Side-chain swaps in a minibinder against a bacterial PRC-barrel protein

The target is a bacterial PRC-barrel domain-containing protein: MNTNQTKISEIQFYPIKPKDGLLGFVSFVLDDKFWMGSVAVFSRRDGGYRLVYPTRKVADQNINIFHPIDQVVGRQAETAISEKVAKIISEPYESIEPPSSQ

The starting design is a 91-residue minibinder: DYWEKLDLSDSLDFVEFMEILHSLIFKADKTDSETERNEIKSVIRRMAAKLKKNFPKFKKLFDRFVSAVNKSDFKEVKETHSIMVRVIFSQ

The predicted pose of the binder on its target:
């Protein structure tokens, strides 16, 4: 049963030059109320994507600043974000500059 | 303002800048205070000026963005923000 308890929207992908599987960062809005940013996106071997939520170093440990604690929510976010990232990566160049042929 | 110090030629600084901009767009869209909205819109316009200075070849896109901000057309503001990210990174 799909639940509508959690809404993931306003997904924005910020690509960087790929490094060690890191493709870039995403931001999104949770339940129309929380803007969540700086979530890293890594490629998987299977062609999918993995999210790494931001951390802060405390002593000798990395502590998540935020992350899903509910596995259903975590997979919902990963699925929604992966679909968006896949579309952006698969599209060729898009130019907003005026078409010179006009 | 912290974003004024970001180096937009650095990819991580640019990501941070555009994330700040996106979060401000969301806040301006959702606030019930016209005073707060206008204050945030003023910051957004100044951020757009920095973008235009750093990426002059995309002047028309930034002008479209600023026009949308001035009208409080947040659907268009969000769309143009997304386009900025795609065209500047996807060269």
């Amino acid at each position: 049963m799909n639940t509508n308890q959690t809404k993931i929207s306003e997904i924005q992908f910020y690509p960087i030059k790929p490094k060690d599987g890191l493709l870039g960062f995403v931001s999104f809005v949770l339940d129309d109320k929380f803007w969540m940013g700086s979530v890293a996106v890594f490629s998987r071997r299977d062609g999918g994507y993995r999210l790494v939520y931001p951390t802060r170093k405390v002593a000798d440990q990395n502590i998540n600043i935020f992350h899903p604690i509910d596995q259903v929510v975590g997979r919902q976010a990963e699925t929604a974000i992966s679909e968006k990232v896949a579309k952006i990566i698969s599209e060729p160049y898009e130019s907003i500059e005026p078409p010179s042929s006009q | 303002d912290y974003w004024e110090k970001l180096d937009l030629s650095d990819s991580l600084d640019f990501v941070e800048f555009m994330e700040i901009l996106h979060s401000l767009i969301f806040k301006a869209d959702k606030t019930d205070s016209e005073t707060e909205r206008n204050e945030i819109k003023s910051v957004i316009r100044r951020m757009a000026a920095k973008l235009k200075k750093n990426f002059p070849k995309f002047k028309k896109l930034f002008d479209r963005f600023v026009s949308a901000v001035n009208k409080s057309d947040f659907k268009e503001v969000k769309e143009t923000h997304s386009i900025m990210v795609r065209v500047i990174f996807s060269q």

The site lies mainly on the target's strands. From the binder's first helix, Leu12, Val15 and Met18 cover an aromatic patch formed by target Tyr14 and Phe25. Binder Glu19 hydrogen-bonds to target Ser38, binder His22 to target Ser27 and Trp35, and binder Phe26 rests on target Val29. The binder's fourth helix runs past target Glu10, Gln12, Tyr14 and Pro15. All structures and binding outcomes here come from computation, not measurement.

The first candidate, Ser82Thr in the fourth helix, is predicted to bind about as well as the start. Threonine keeps serine's hydrogen bond to target Gln12 and adds some packing against it, to no evident benefit. The start remains the running best.

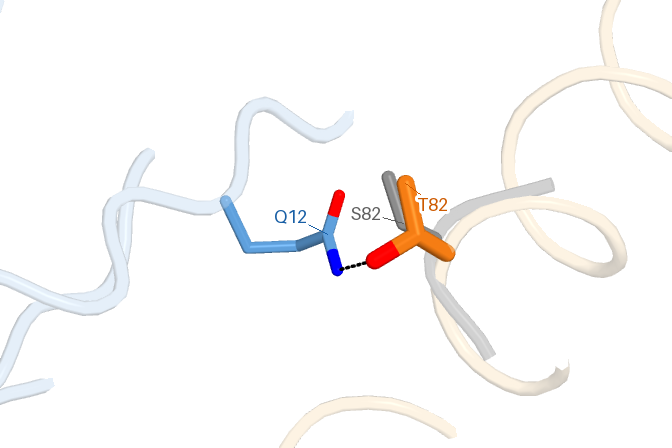
Ser82Thr beside target Gln12, with the old side chain in gray, the new one in orange and the target in blue. Each close-up shows one of several predicted models, with close polar atoms joined by dashes; the text counts only contacts that most of the models share.

Lys30Tyr in the first helix, paired with Gln91Ile at the binder's tail, is predicted to bind far worse. Neither original residue holds a steady target contact, and the candidate cannot be placed reliably, so the contacts leave this loss unexplained.

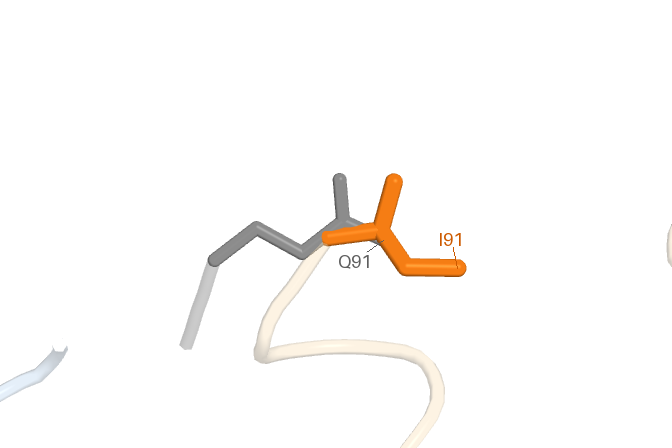
Gln91Ile, with no target residue near enough to draw.

Phe26Gln leaves predicted binding essentially unchanged and is set aside. Glutamine still lies against target Val29 and also reaches Glu10, while binder Ser82 loses its hydrogen bond. An aromatic ring appears unnecessary here.

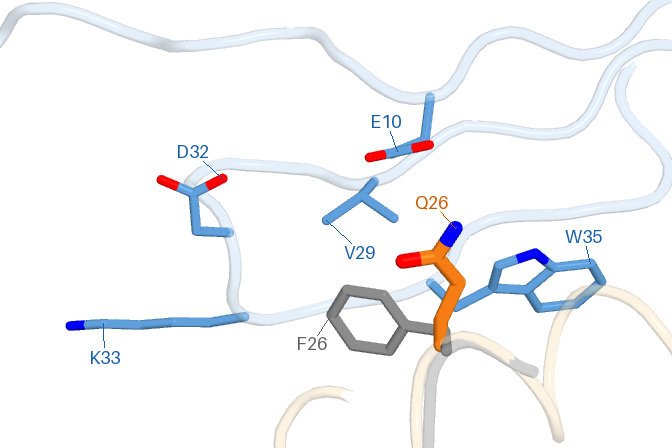
Phe26Gln among target Glu10, Val29, Asp32, Lys33 and Trp35.

With Phe26Arg, the design is predicted to bind far worse. No dependable bound arrangement emerges. A long, charged side chain may be a poor match for a spot against the nonpolar target Val29, even with acidic residues nearby.

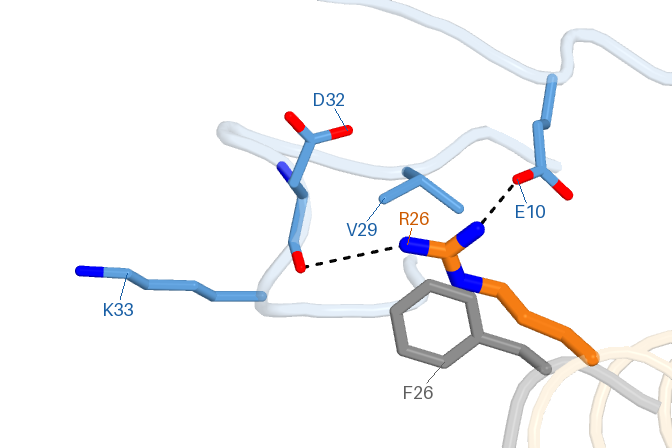
Phe26Arg near target Glu10, Val29, Asp32 and Lys33.

The candidate combining Glu19Val and Phe89Trp is predicted to bind worse, and its placement is uncertain. Valine cannot reproduce glutamate's hydrogen bonds to the side chain and backbone of target Ser38, while tryptophan adds bulk where phenylalanine meets target Pro15. Either swap could be responsible.

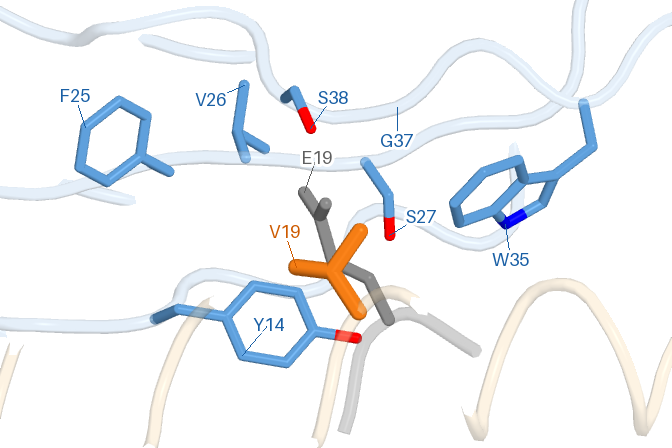
Glu19Val amid target residues including Tyr14, Trp35, Gly37 and Ser38.

Val15Met with Phe89Ile is predicted to bind far worse. Binder Val15 normally sits against target Tyr14 and Phe25, and binder Phe89 against target Pro15. Both replacements are hydrophobic, which suggests that shape matters, but there is no trustworthy complex to inspect and the effects cannot be separated.

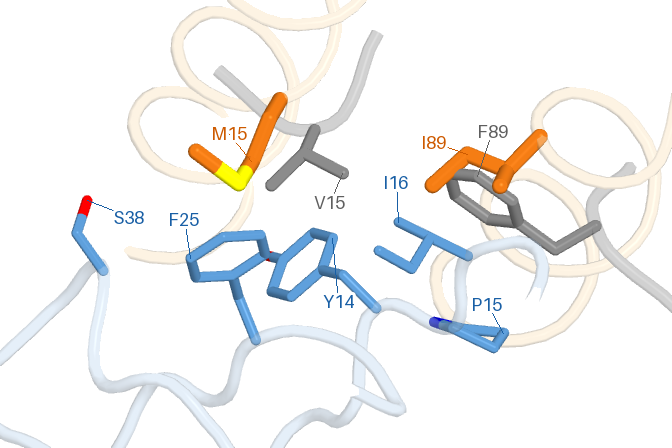
Val15Met and Phe89Ile with target Tyr14, Pro15, Ile16, Phe25 and Ser38.

His81Tyr, in the fourth helix, is predicted to bind better. Histidine leans on target Gln12 and Tyr14; tyrosine keeps the Gln12 packing and hydrogen-bonds to Tyr14. Its longer, hydroxyl-tipped side chain plausibly accounts for the gain, despite binder Ser82 losing its bond to Gln12. This candidate becomes the running best.

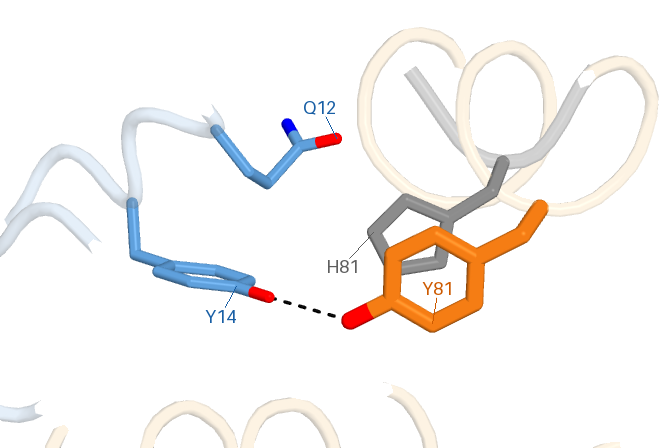
His81Tyr beside target Gln12 and Tyr14.

Adding Val15Tyr gives a design predicted to bind far worse, with no reliable position on the target. Valine fits against the rings of target Tyr14 and Phe25, where there is probably too little room for another ring.

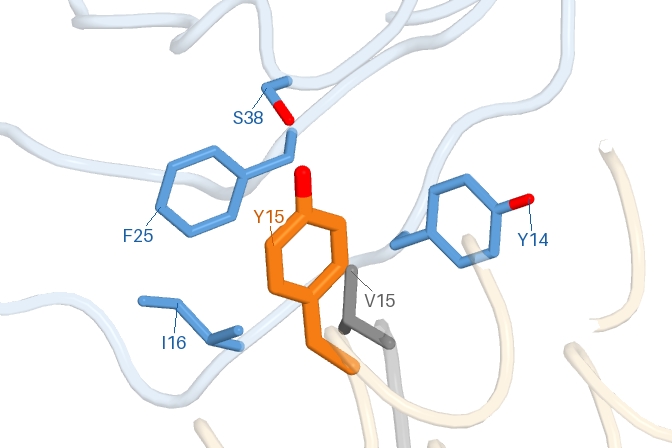
Val15Tyr with target Tyr14, Ile16, Phe25 and Ser38.

Ser90Ala, at the end of the fourth helix, is predicted to bind about the same and is not kept. Serine touches target Tyr93 in the running best, whereas alanine has no steady partner, so that contact seems dispensable. Binder His22 also loses its bond to target Ser27 and its packing on Trp35, without evident cost.

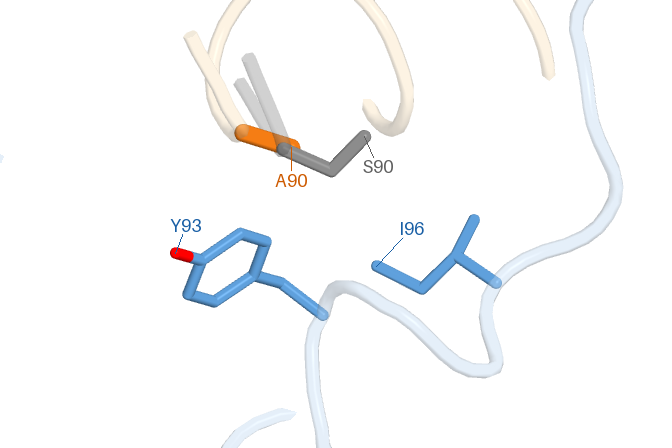
Ser90Ala near target Tyr93 and Ile96.

Together, Phe14Leu in the first helix and Lys57Gln in a loop are predicted to make the design bind better. Binder position 14 has no steady target contact before or after, and the new glutamine only grazes target Gln102. Elsewhere, binder Ser82 regains its bond to target Gln12 and binder Arg86 forms a salt bridge with target Glu91, while binder Glu19 loses packing on target Ser38. The benefit may be indirect, and both swaps join the running best.

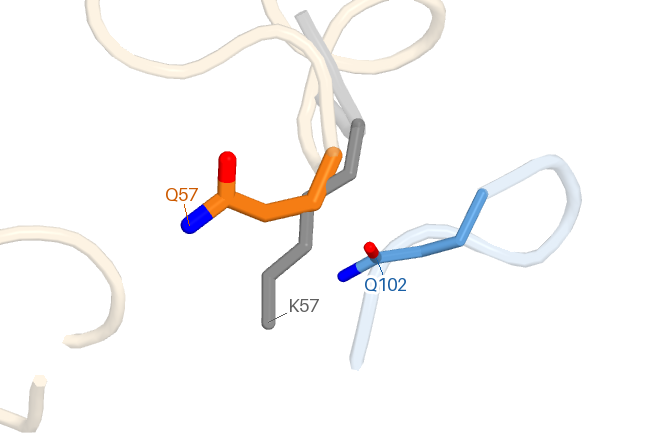
Lys57Gln beside target Gln102.

Gln57Ala makes no appreciable difference to predicted binding. The faint touch on target Gln102 disappears, suggesting that it contributes little.

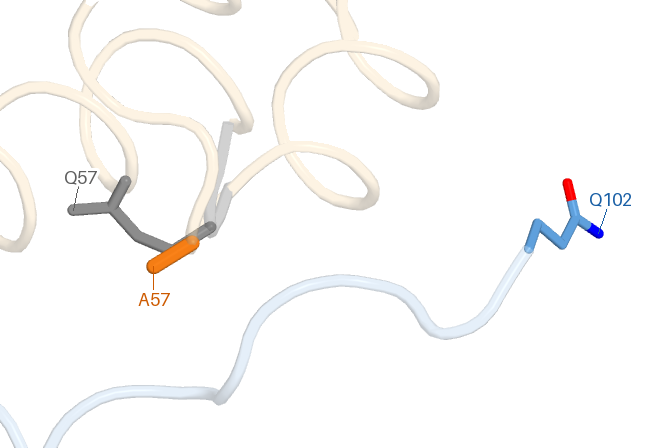
Gln57Ala near target Gln102.

Gln57Ser is likewise predicted to bind about as well as the running best, with no lasting target contact from serine. Glutamine stays, but it is evidently not special. The earlier gain could come from binder Leu14, from removing the lysine, or from both.

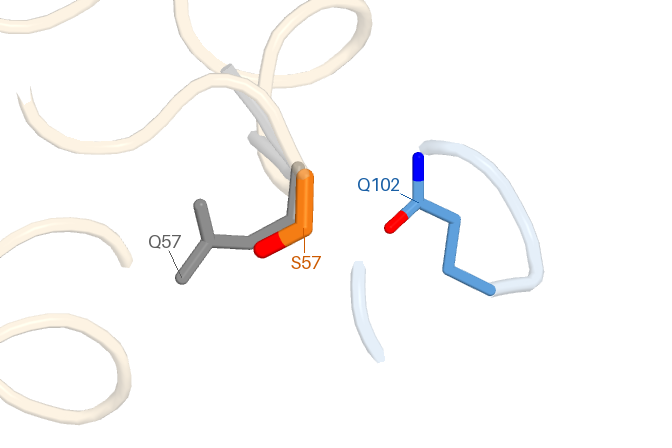
Gln57Ser with target Gln102.

The Phe26His candidate is predicted to bind worse. Histidine touches target Glu10, Val29 and Trp35, just as phenylalanine now does. Binder Lys78 gains a salt bridge to target Glu10, while binder Arg86 loses its own to target Glu91. The contacts give no clear cause, though a rigid, polar ring may suit the surface of Val29 poorly.

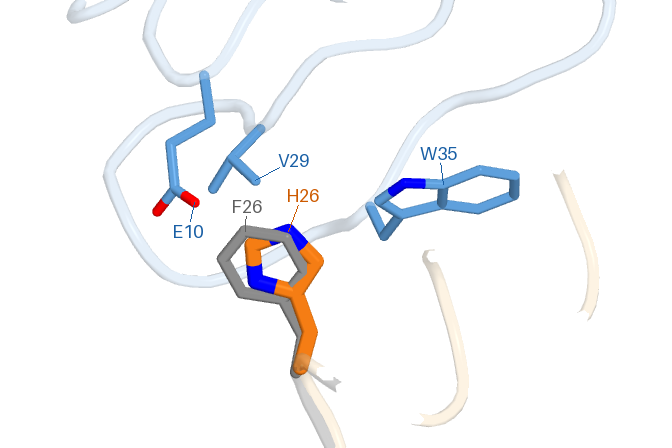
Phe26His against target Glu10, Val29 and Trp35.

Ser23Trp plus Phe89Gln is predicted to bind far worse and yields no convincing complex. The first swap puts a large ring where a small serine meets target Trp35. The second takes a hydrophobic ring away from target Tyr14 and Pro15. Crowding, lost packing or both could be at work.

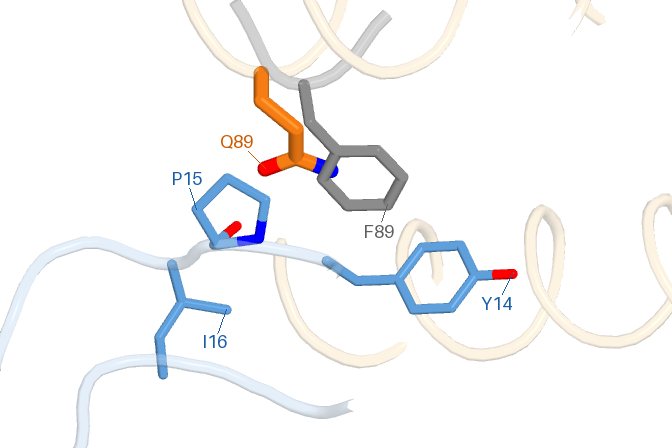
Phe89Gln with target Tyr14, Pro15 and Ile16.

With Ser11Pro, early in the first helix, predicted binding holds level. Serine has no steady target contact, and proline merely brushes target Ile16; binder Arg86 also loses its salt bridge. Proline is often tolerated in a helix's opening turn, which may apply here. The swap is not carried forward.

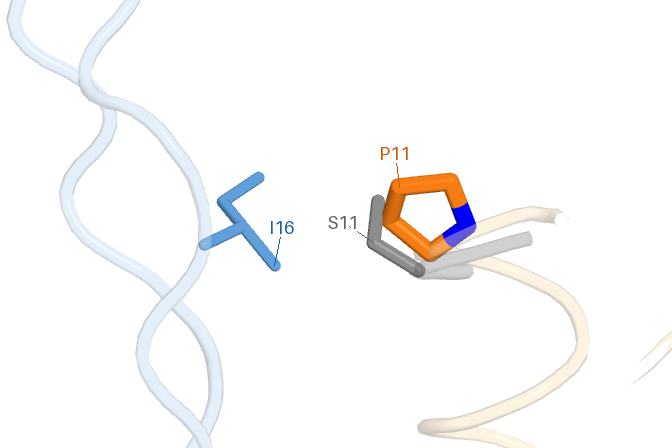
Ser11Pro near target Ile16.

A candidate carrying Lys60Arg in the third helix and Lys78Tyr in the fourth is predicted to bind worse. Binder Lys60 rests on target Ser101 and binder Lys78 lightly touches target Glu10, but neither replacement keeps a steady contact. Removing a positive charge near Glu10 is one possible cause, although neither swap is tested alone.

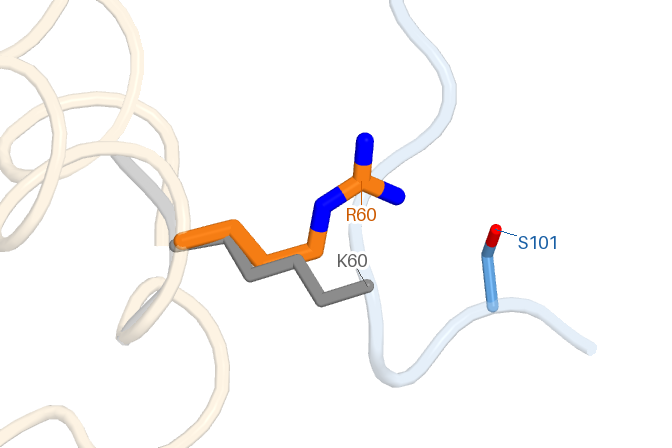
Lys60Arg beside target Ser101.

Phe26Ile is predicted to bind far better. Isoleucine keeps the packing on target Glu10 and Val29 and gives up that on Trp35. Binder His22 and Lys78 now both press against Glu10, with Lys78 forming a salt bridge. That bridge also appears with Phe26His, so it is unlikely to explain the gain alone. More plausibly, a compact, branched hydrophobic side chain fits Val29 well and lets its neighbours settle closer. The swap is kept.

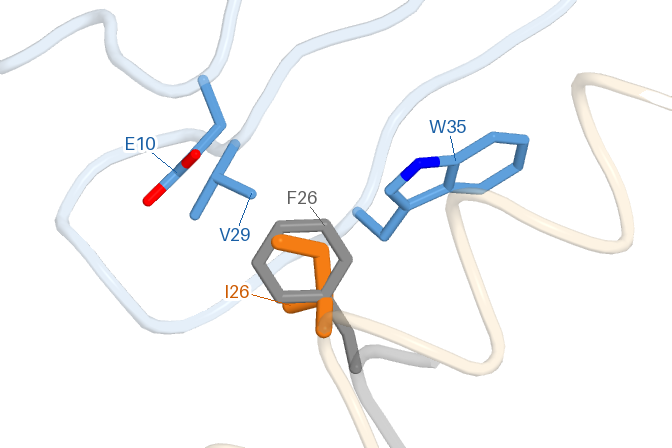
Phe26Ile against target Glu10, Val29 and Trp35.

The best design overall carries Phe14Leu, Phe26Ile, Lys57Gln and His81Tyr, and is predicted to bind far better than the start, with a confidently modelled interface: DYWEKLDLSDSLDLVEFMEILHSLIIKADKTDSETERNEIKSVIRRMAAKLKKNFPQFKKLFDRFVSAVNKSDFKEVKETYSIMVRVIFSQ

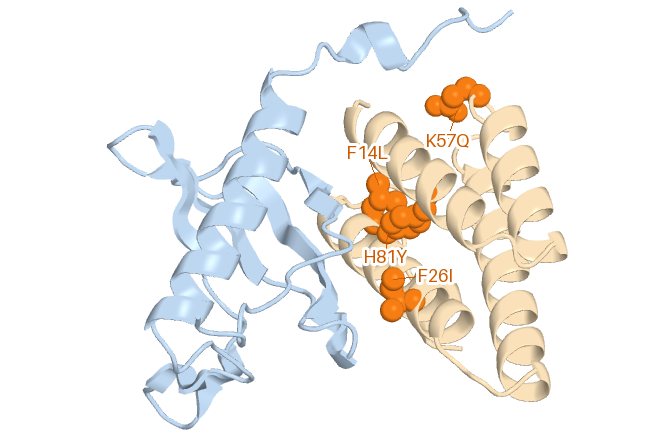
The whole final complex, with the target in pale blue, the binder in pale orange and side chains that differ from the start as orange spheres.

Against this target, the predictions favor close-fitting hydrophobic side chains interspersed with hydrogen-bonding ones. On the binder's first helix, that means Leu12, a small Val15 and Met18 over the target's Tyr14 and Phe25 patch, and isoleucine at 26 against target Val29. Between them, the favored design keeps Glu19 bonded to target Ser38, His22 bonded to target Ser27 and Trp35, and a small Ser23.

On the fourth helix, the predictions favor tyrosine at 81, bonded to target Tyr14. The best design also retains Ser82 for target Gln12, Val85 and Phe89 over the target's Tyr14 and Pro15 surface, and positive Lys78 and Arg86 facing target Glu10 and Glu91 respectively. Binder positions 11, 57, 82 and 90 tolerate the small replacements tried.

The clearest things to avoid are a bulky tyrosine at binder position 15 and arginine or histidine at 26. Swaps at 19, 23, 78 and 89 also accompany worse predicted binding, but only in pairs, so keeping those residues is a sensible precaution whose individual value remains untested.